Designing an antibody against a Burkholderia transcriptional regulator

The target is a transcriptional regulator from Burkholderia, or possibly one domain of it. Its site is mostly helical, with exposed hydrophobic side chains beside charged ones. The binder is an antibody Fv.

Target sequence: MDLRTYLDAERGRLVKLASAISAHASDISAWANKKRPVPVPFGWPIERATSGSVTRIDLFPHDVIRDVWPELAQQKEIA

Starting design: VH: QVKLVQSGAEVKKPGASVKVSCKASGYTFIDDYDAWVRQAPGQGLEWIGEINPLIGLANYAQKFQGRATMTADTSTSTVYMELSSLRSEDTAVYYCARFSSSQFAYAVWGQGTTVTVSS VL: DIQMTQSPSSLSASVGDRVTITCQASQDISNRLNWYQQKPGKAPKLLIYYASNLESGVPSRFSGSGSGTDYTFTISSLQPEDIATYYCQQVLELPFTFGGGTKVEIK

Predicted starting complex, target first:
């Protein structure tokens, strides 16, 4: 699911995610609202902290996935 | 084929500190979470904490908060766990393990480091 | 913290027997459950991830099932090389807690 959907699904998720990845809640909100791109180093931490609910495929455009995680680009092609 | 190789066995007195290393070899993406898990003699597995070197994030089980410190040297692909104020109940085998995003599991483990705390 | 209650703590079975081990979580863990095998003097080895997926190279006699709070690990036909302690682990939320382990022996 996309990051905005994840955060809106349950109260308190923004604060929990901010704590879990050591990021400011305002930055996470900006990422979720697509005001700024998610920094690549936070891709896996967000996926981990959301227990796989928000994946790196959900967070990044295809060209970023292809360049940074080519194994995930292959998985997407299979699926 | 990632391999985790840990430092050798340690014998310590109560009140001392121990620092165990875990070096990754082979291809590895540097955003991985590495965890430390211990096993006291005849006992089960106990999760201590984890580190993601890329974002500078370490998380500890509450039991170890304030005693365990995890650090990393990305230039050598090595993570460290330091445990302070050692007690006899800290005698255990200490494993490092790497969390796999594709399995969502600890797919790769180090060989273990025996730490003995005795007077 | 999520507690994992693993049963039985030990069992003894004959070669060829079906072996069943269970884990119960203190809350719904949505299949974020892994199974590890640990042979004496060795590090744990991942067998099953996401409750039911076999890790590459793991024999098909090993399987996992379950959902919610209740999970089951099965060896369909016990072999001599399966003498080990088996652990479940939840990976829904930190700390990623383990079950107490099940020691499996041959009669």
């Amino acid at each position: 699911m996309d990051l905005r959907t994840y955060l809106d699904a349950e109260r308190g998720r923004l604060v929990k995610l901010a704590s879990a990845i050591s990021a400011h809640a305002s930055d996470i909100s900006a990422w979720a609202n697509k005001k700024r791109p998610v920094p690549v180093p936070f891709g896996w931490p967000i996926e981990r902290a959301t227990s796989g609910s928000v994946t790196r495929i959900d967070l990044f455009p295809h060209d970023v996935i292809r360049d940074v995680w080519p194994e995930l680009a292959q998985q997407k092609e299979i699926a | 084929q990632v391999k985790l190789v840990q430092s050798g066995a340690e014998v310590k007195k109560p009140g001392a500190s121990v620092k165990v290393s875990c070096k990754a070899s082979g291809y590895t993406f540097i955003d991985d979470y590495d965890a430390w898990v211990r096993q006291a003699p005849g006992q089960g597995l106990e999760w201590i904490g984890e580190i993601n070197p890329l974002i500078g994030l370490a998380n500890y089980a509450q039991k170890f908060q304030g005693r365990a410190t995890m650090t990393a040297d990305t230039s050598t692909s090595t993570v460290y766990m330091e445990l302070s104020s050692l007690r006899s109940e800290d005698t255990a085998v200490y494993y490092c393990a790497r969390f796999s995003s594709s399995q969502f599991a600890y797919a790769v483990w180090g060989q273990g480091t025996t730490v003995t705390v005795s007077s | 913290d999520i507690q994992m209650t693993q049963s039985p703590s030990s069992l003894s079975a004959s070669v060829g027997d079906r072996v069943t081990i269970t884990c119960q979580a203190s809350q719904d863990i949505s299949n974020r459950l892994n199974w590890y095998q640990q042979k004496p003097g060795k590090a744990p080895k991942l067998l099953i991830y996401y409750a039911s997926n076999l890790e590459s190279g793991v024999p098909s006699r090993f399987s996992g099932s379950g959902s919610g709070t209740d999970y089951t690990f099965t060896i369909s036909s016990l072999q001599p090389e399966d003498i080990a302690t088996y652990y479940c682990q939840q990976v829904l939320e930190l700390p990623f807690t383990f079950g107490g382990g099940t020691k499996v022996e041959i009669k």

The site spans target K16 to S22 and P41 to R56. Numbering runs sequentially along each chain, not by an antibody scheme. All structures and outcomes here are predictions, and no binding has been measured. A script picks the mutations, and each variant is built on and compared with the running best.

1. What do heavy-chain Y33R and light-chain R32H do? Y33 rests against target W44, P45 and R48, while R32 hydrogen-bonds to the backbone of target S51. The variant scores far below the starting design and cannot be reliably placed. An arginine facing target R48 may be repelled, though either mutation could be responsible.

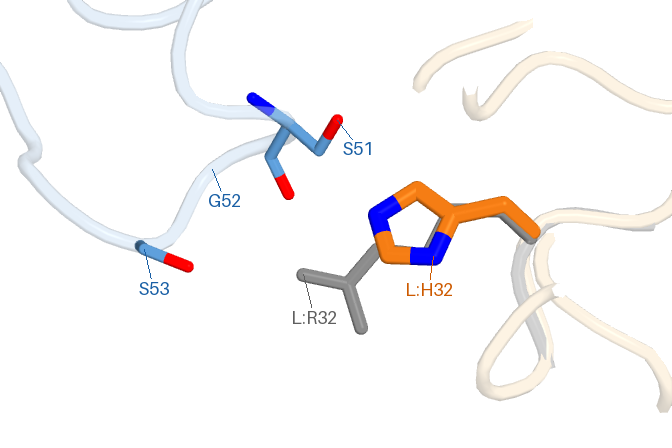
Light-chain R32H near target S51, overlaid on the earlier pose, with the old side chain gray, the new one orange and target residues blue. In every panel, a dashed line is a polar contact in that particular model; the discussion ignores those that don't recur across predictions.

2. What about heavy-chain Y33P and light-chain R32W, replacing the same partners of target W44, P45, R48 and S51? The result is a large predicted loss, with no dependable binding arrangement. Proline lacks tyrosine's broad face and tryptophan lacks arginine's flexible reach, so both are suspects.

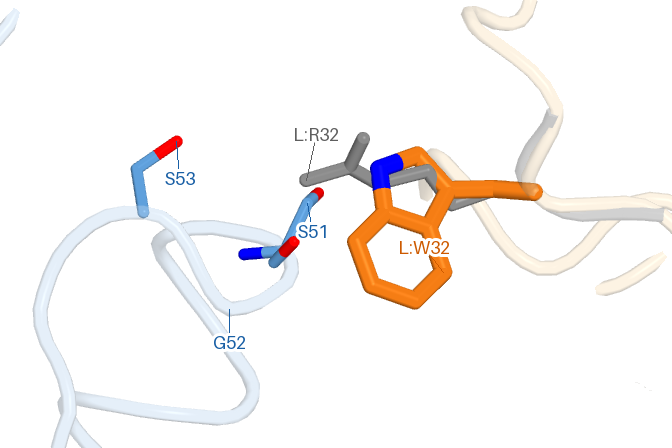
Light-chain R32W near target S51, G52 and S53, overlaid on the earlier pose.

3. How do heavy-chain F29Y and D31P fare? F29 grazes target W69, and D31 lies against target W44. The pair is predicted to impair binding severely, leaving the antibody's placement uncertain. Proline may distort CDR-H1, although its effect cannot be separated from the tyrosine's.

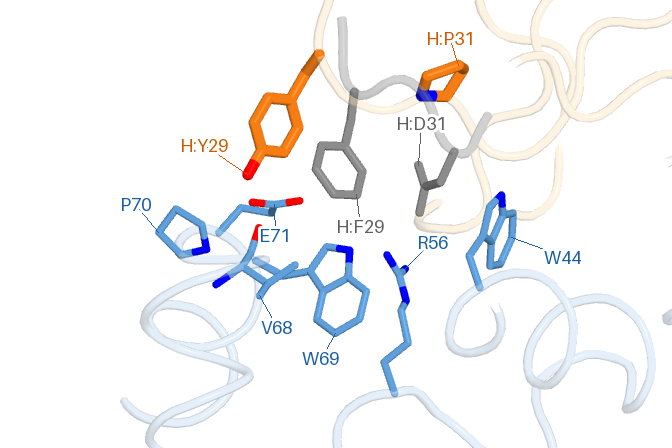
Heavy-chain D31P and F29Y near target W44 and W69, overlaid on the earlier pose.

4. What follows from heavy-chain Y33M and I55D? Y33 covers target W44, P45 and R48, and I55 meets target P41, F42 and P45. The variant is far less likely to bind, by the model, and no clear pose emerges. Losing a ring and putting a charge against a hydrophobic patch could each be costly.

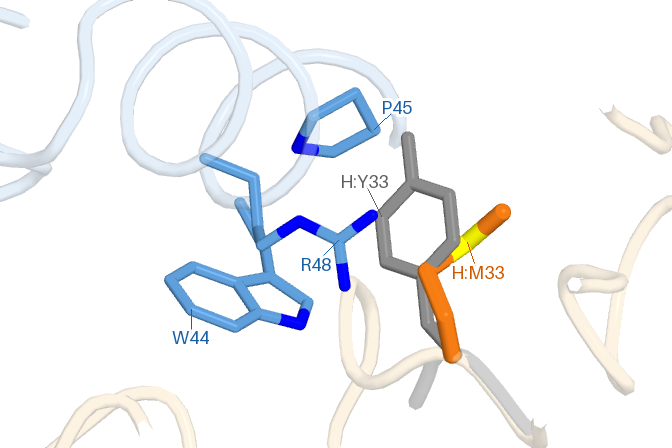
Heavy-chain Y33M beside target W44, P45 and R48, overlaid on the earlier pose.

5. What happens with heavy-chain N52F and F104W? N52 only brushes target P45, while F104 touches target W44, R48, S51 and G52. Together they bring a large predicted gain and become the running best. F52 lies against target W44 and P45, and W104 adds target E47 to the old contacts. Elsewhere in the heavy chain, D32 gains a hydrogen bond to target W44 and L57 reaches target P45, while I55 leaves target P41 and P45 and S101 loses its bond to target R56. The larger rings probably bury more surface, but neither can take sole credit.

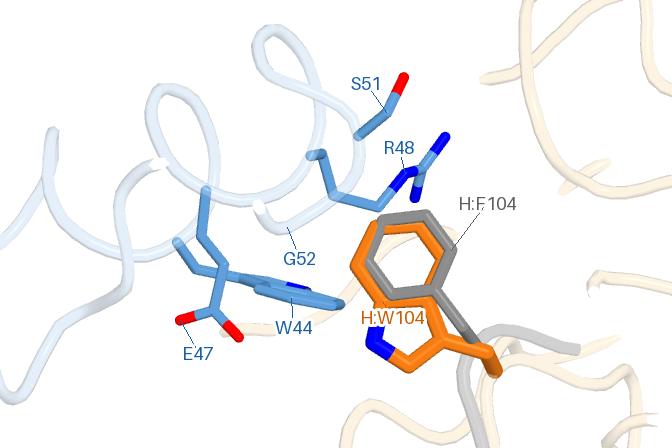
Heavy-chain F104W among target W44, E47, R48, S51 and G52.

6. How does the design take heavy-chain D32Q and Y33K? D32 hydrogen-bonds to target W44, and Y33 now contacts target W44 and R48. The variant scores far below the running best, without a trustworthy pose. Lysine removes the ring and brings positive charge near target R48, a plausible cause, though D32's bond is also at stake.

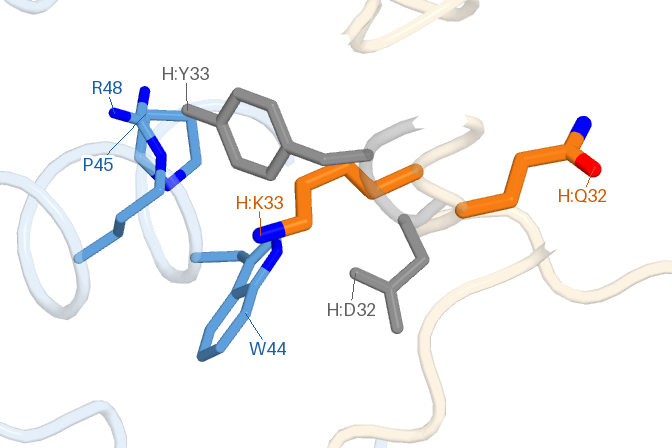
Heavy-chain Y33K and D32Q near target W44, P45 and R48.

7. And heavy-chain Y33F with D34Y? Y33 sits against target W44 and R48, whereas D34 has no lasting target contact. This pair is predicted to improve binding and is carried forward. F33 keeps both contacts and regains target P45, heavy-chain I55 returns to target P41, and Y34 stays off the target. The ring apparently suffices without its hydroxyl, though Y34 may contribute indirectly.

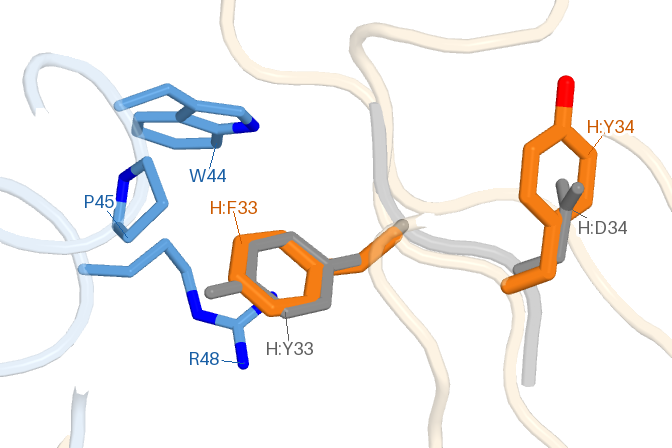
Heavy-chain Y33F and D34Y near target W44, P45 and R48.

8. What comes of heavy-chain F33D and F99S? Both rings press against target W44 and R48, and F33 also meets target P45. The mutations are predicted to diminish binding sharply. D33 forms a hydrogen bond to target W44 and a salt bridge with target R48, but S99 scarcely reaches either. Attractive as these polar contacts look, they apparently cannot replace the lost aromatic packing.

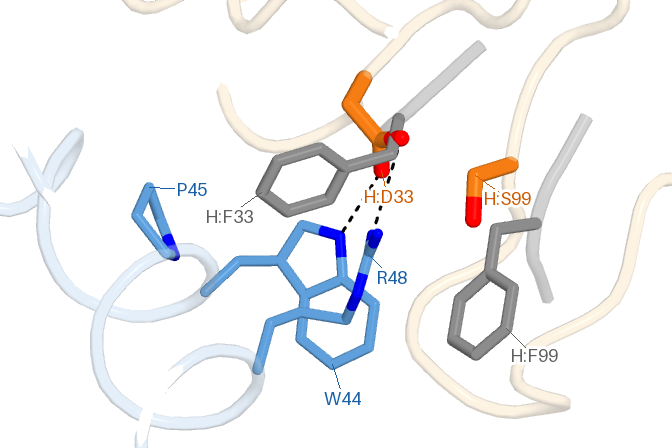
Heavy-chain F33D and F99S beside target W44, P45 and R48.

9. Where do heavy-chain S101V and light-chain F96V lead? S101 touches target W44, and F96 rests on target R48. The variant scores below the running best. V101 still meets target W44, but V96 only skims target R48, and heavy-chain I55 loses target P41. Reduced cover over the arginine is a likely cause.

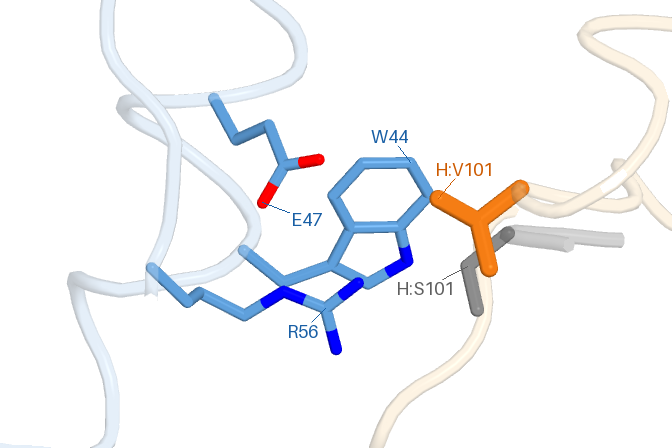
Heavy-chain S101V near target W44, E47 and R56.

10. What is the effect of heavy-chain I55V and light-chain F96Y? I55 contacts target P41 and F42, and F96 contacts target R48. The outcome is a predicted loss. Y96 keeps its contact and adds a hydrogen bond to target R48, while V55 no longer reaches target F42. The shorter side chain may cost more than the bond returns, or the hydroxyl itself may fit poorly.

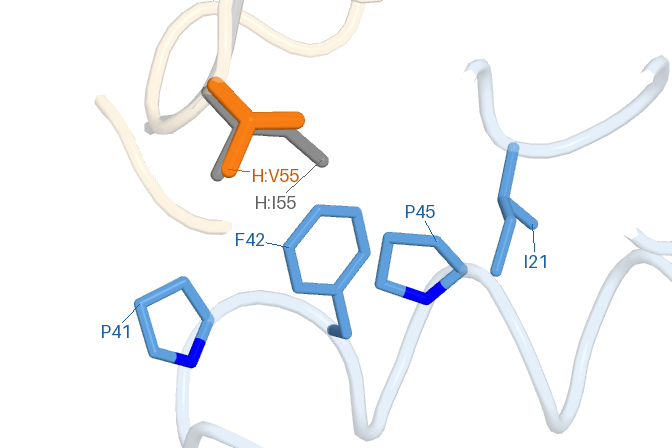
Heavy-chain I55V near target I21, P41, F42 and P45.

11. How about heavy-chain D31L and N59D, where the old residues lightly touch target W44 and A20, respectively? The variant is less likely to bind, by the model. L31 merely grazes target W44 and V68, and D59 makes no steady contact. Heavy-chain S101 regains its bond to target R56, but heavy-chain I55 loses target P41. These small shifts offer no clear explanation.

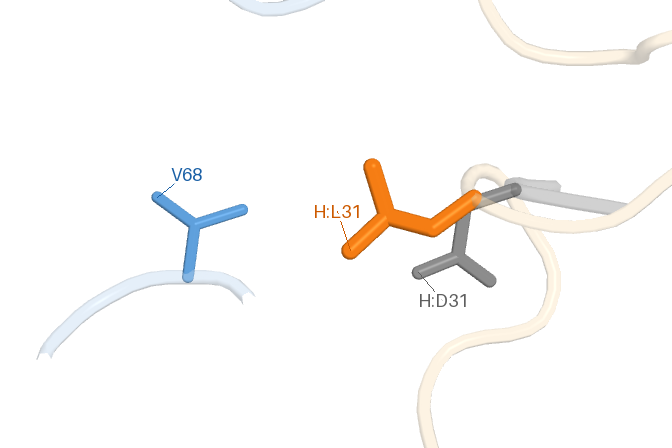
Heavy-chain D31L near target V68.

12. What do heavy-chain D32Q and light-chain N53R bring? D32 by now just brushes target W44, and N53 is off the interface. They are predicted to boost binding, making this the running best. Neither new residue holds a target contact, but heavy-chain N59 gains a hydrogen bond to the backbone of target A20, so the benefit may be indirect. Tolerance of Q32 here also points toward lysine as the trouble in variant 6.

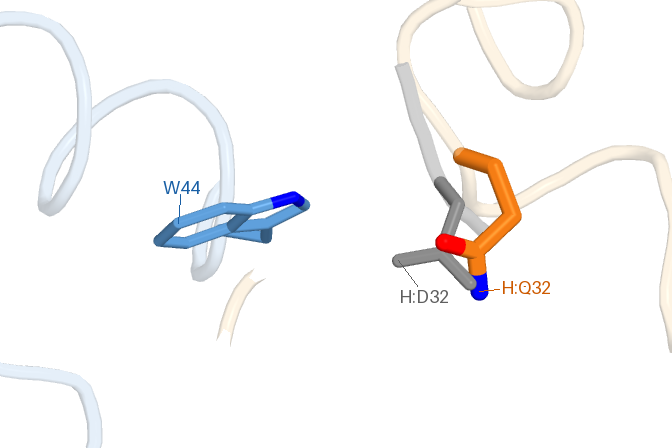
Heavy-chain D32Q near target W44.

13. What about heavy-chain S102G and light-chain S52D, at positions with no steady target contact? The variant scores about level with the running best and is not kept. The new residues also stay clear of the target, which probably explains the indifference.

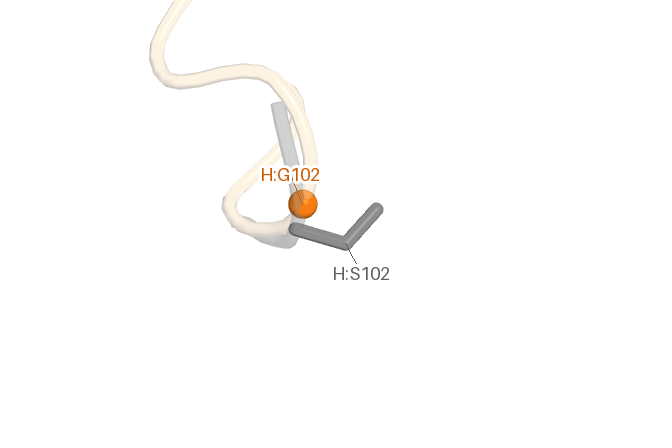
Heavy-chain S102G, with no target residue close enough to draw.

14. How do heavy-chain L57K and N59G turn out? L57 lies against target I21, and N59 bonds to the backbone of target A20. A large predicted loss follows. K57 touches target A20 and hydrogen-bonds to the backbone of target S19, but leaves target I21. G59 loses its contact, and the salt bridge from light-chain E93 to target K16 disappears. The new bond seemingly cannot offset these losses.

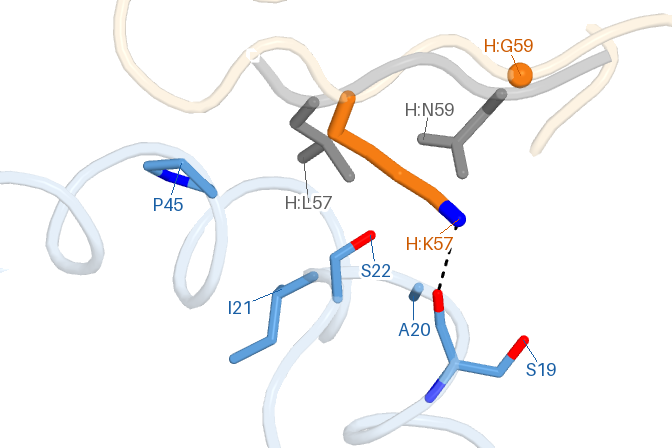
Heavy-chain L57K and N59G near target S19, A20 and I21.

15. What happens with heavy-chain L54A and S102G? L54 leans on target P41, while S102 stays clear of the target. Predicted binding is essentially unchanged, and the running best stands. A54 keeps only a faint touch on target P41, G102 makes no contact, and heavy-chain I55 picks up target P45. Leucine therefore seems dispensable here, perhaps because its neighbor compensates.

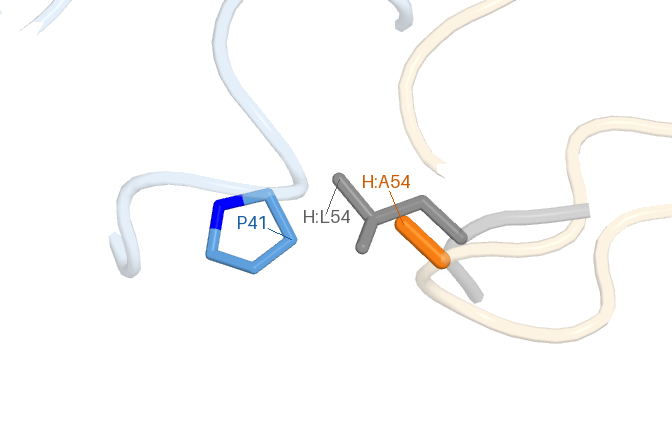
Heavy-chain L54A beside target P41.

The best design overall is variant 12, which scores far above the start and has a confidently predicted interface. It carries heavy-chain D32Q, Y33F, D34Y, N52F and F104W, plus light-chain N53R.

Final design: VH: QVKLVQSGAEVKKPGASVKVSCKASGYTFIDQFYAWVRQAPGQGLEWIGEIFPLIGLANYAQKFQGRATMTADTSTSTVYMELSSLRSEDTAVYYCARFSSSQWAYAVWGQGTTVTVSS VL: DIQMTQSPSSLSASVGDRVTITCQASQDISNRLNWYQQKPGKAPKLLIYYASRLESGVPSRFSGSGSGTDYTFTISSLQPEDIATYYCQQVLELPFTFGGGTKVEIK

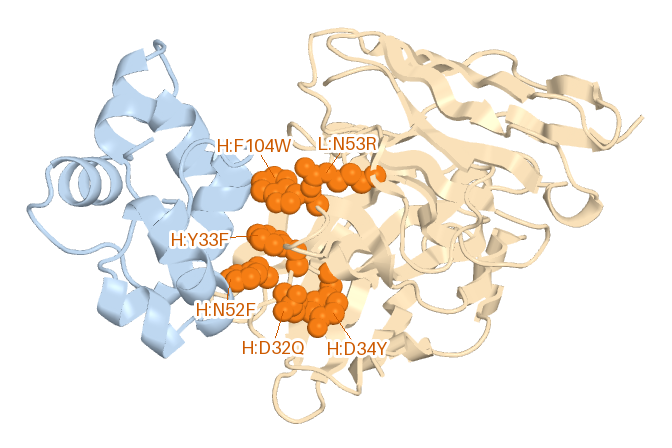
The final complex, with the target pale blue, the binder pale orange and the changed side chains as orange spheres.

The predictions favor aromatic rings around target W44, P45 and R48, supplied by heavy-chain F33, F52, F99 and W104 and light-chain F96, with heavy-chain E50 pairing with the arginine. They also favor hydrophobic heavy-chain I55 against target P41 and F42, and L57 against target I21. Polar contacts complete the modelled interface: heavy-chain N59 to the backbone of target A20, light-chain R32 and L92 to target S51, and light-chain E93 to target K16. Heavy-chain 54 and 102 appear tolerant of smaller residues.

Although the mutations come in pairs, the pattern argues against non-aromatic residues at heavy-chain 33, smaller side chains at heavy-chain 55 and 99 or light-chain 96, and charges at heavy-chain 55 or 57. On this site, the predictions do not favor giving up hydrophobic packing for a new hydrogen bond or salt bridge.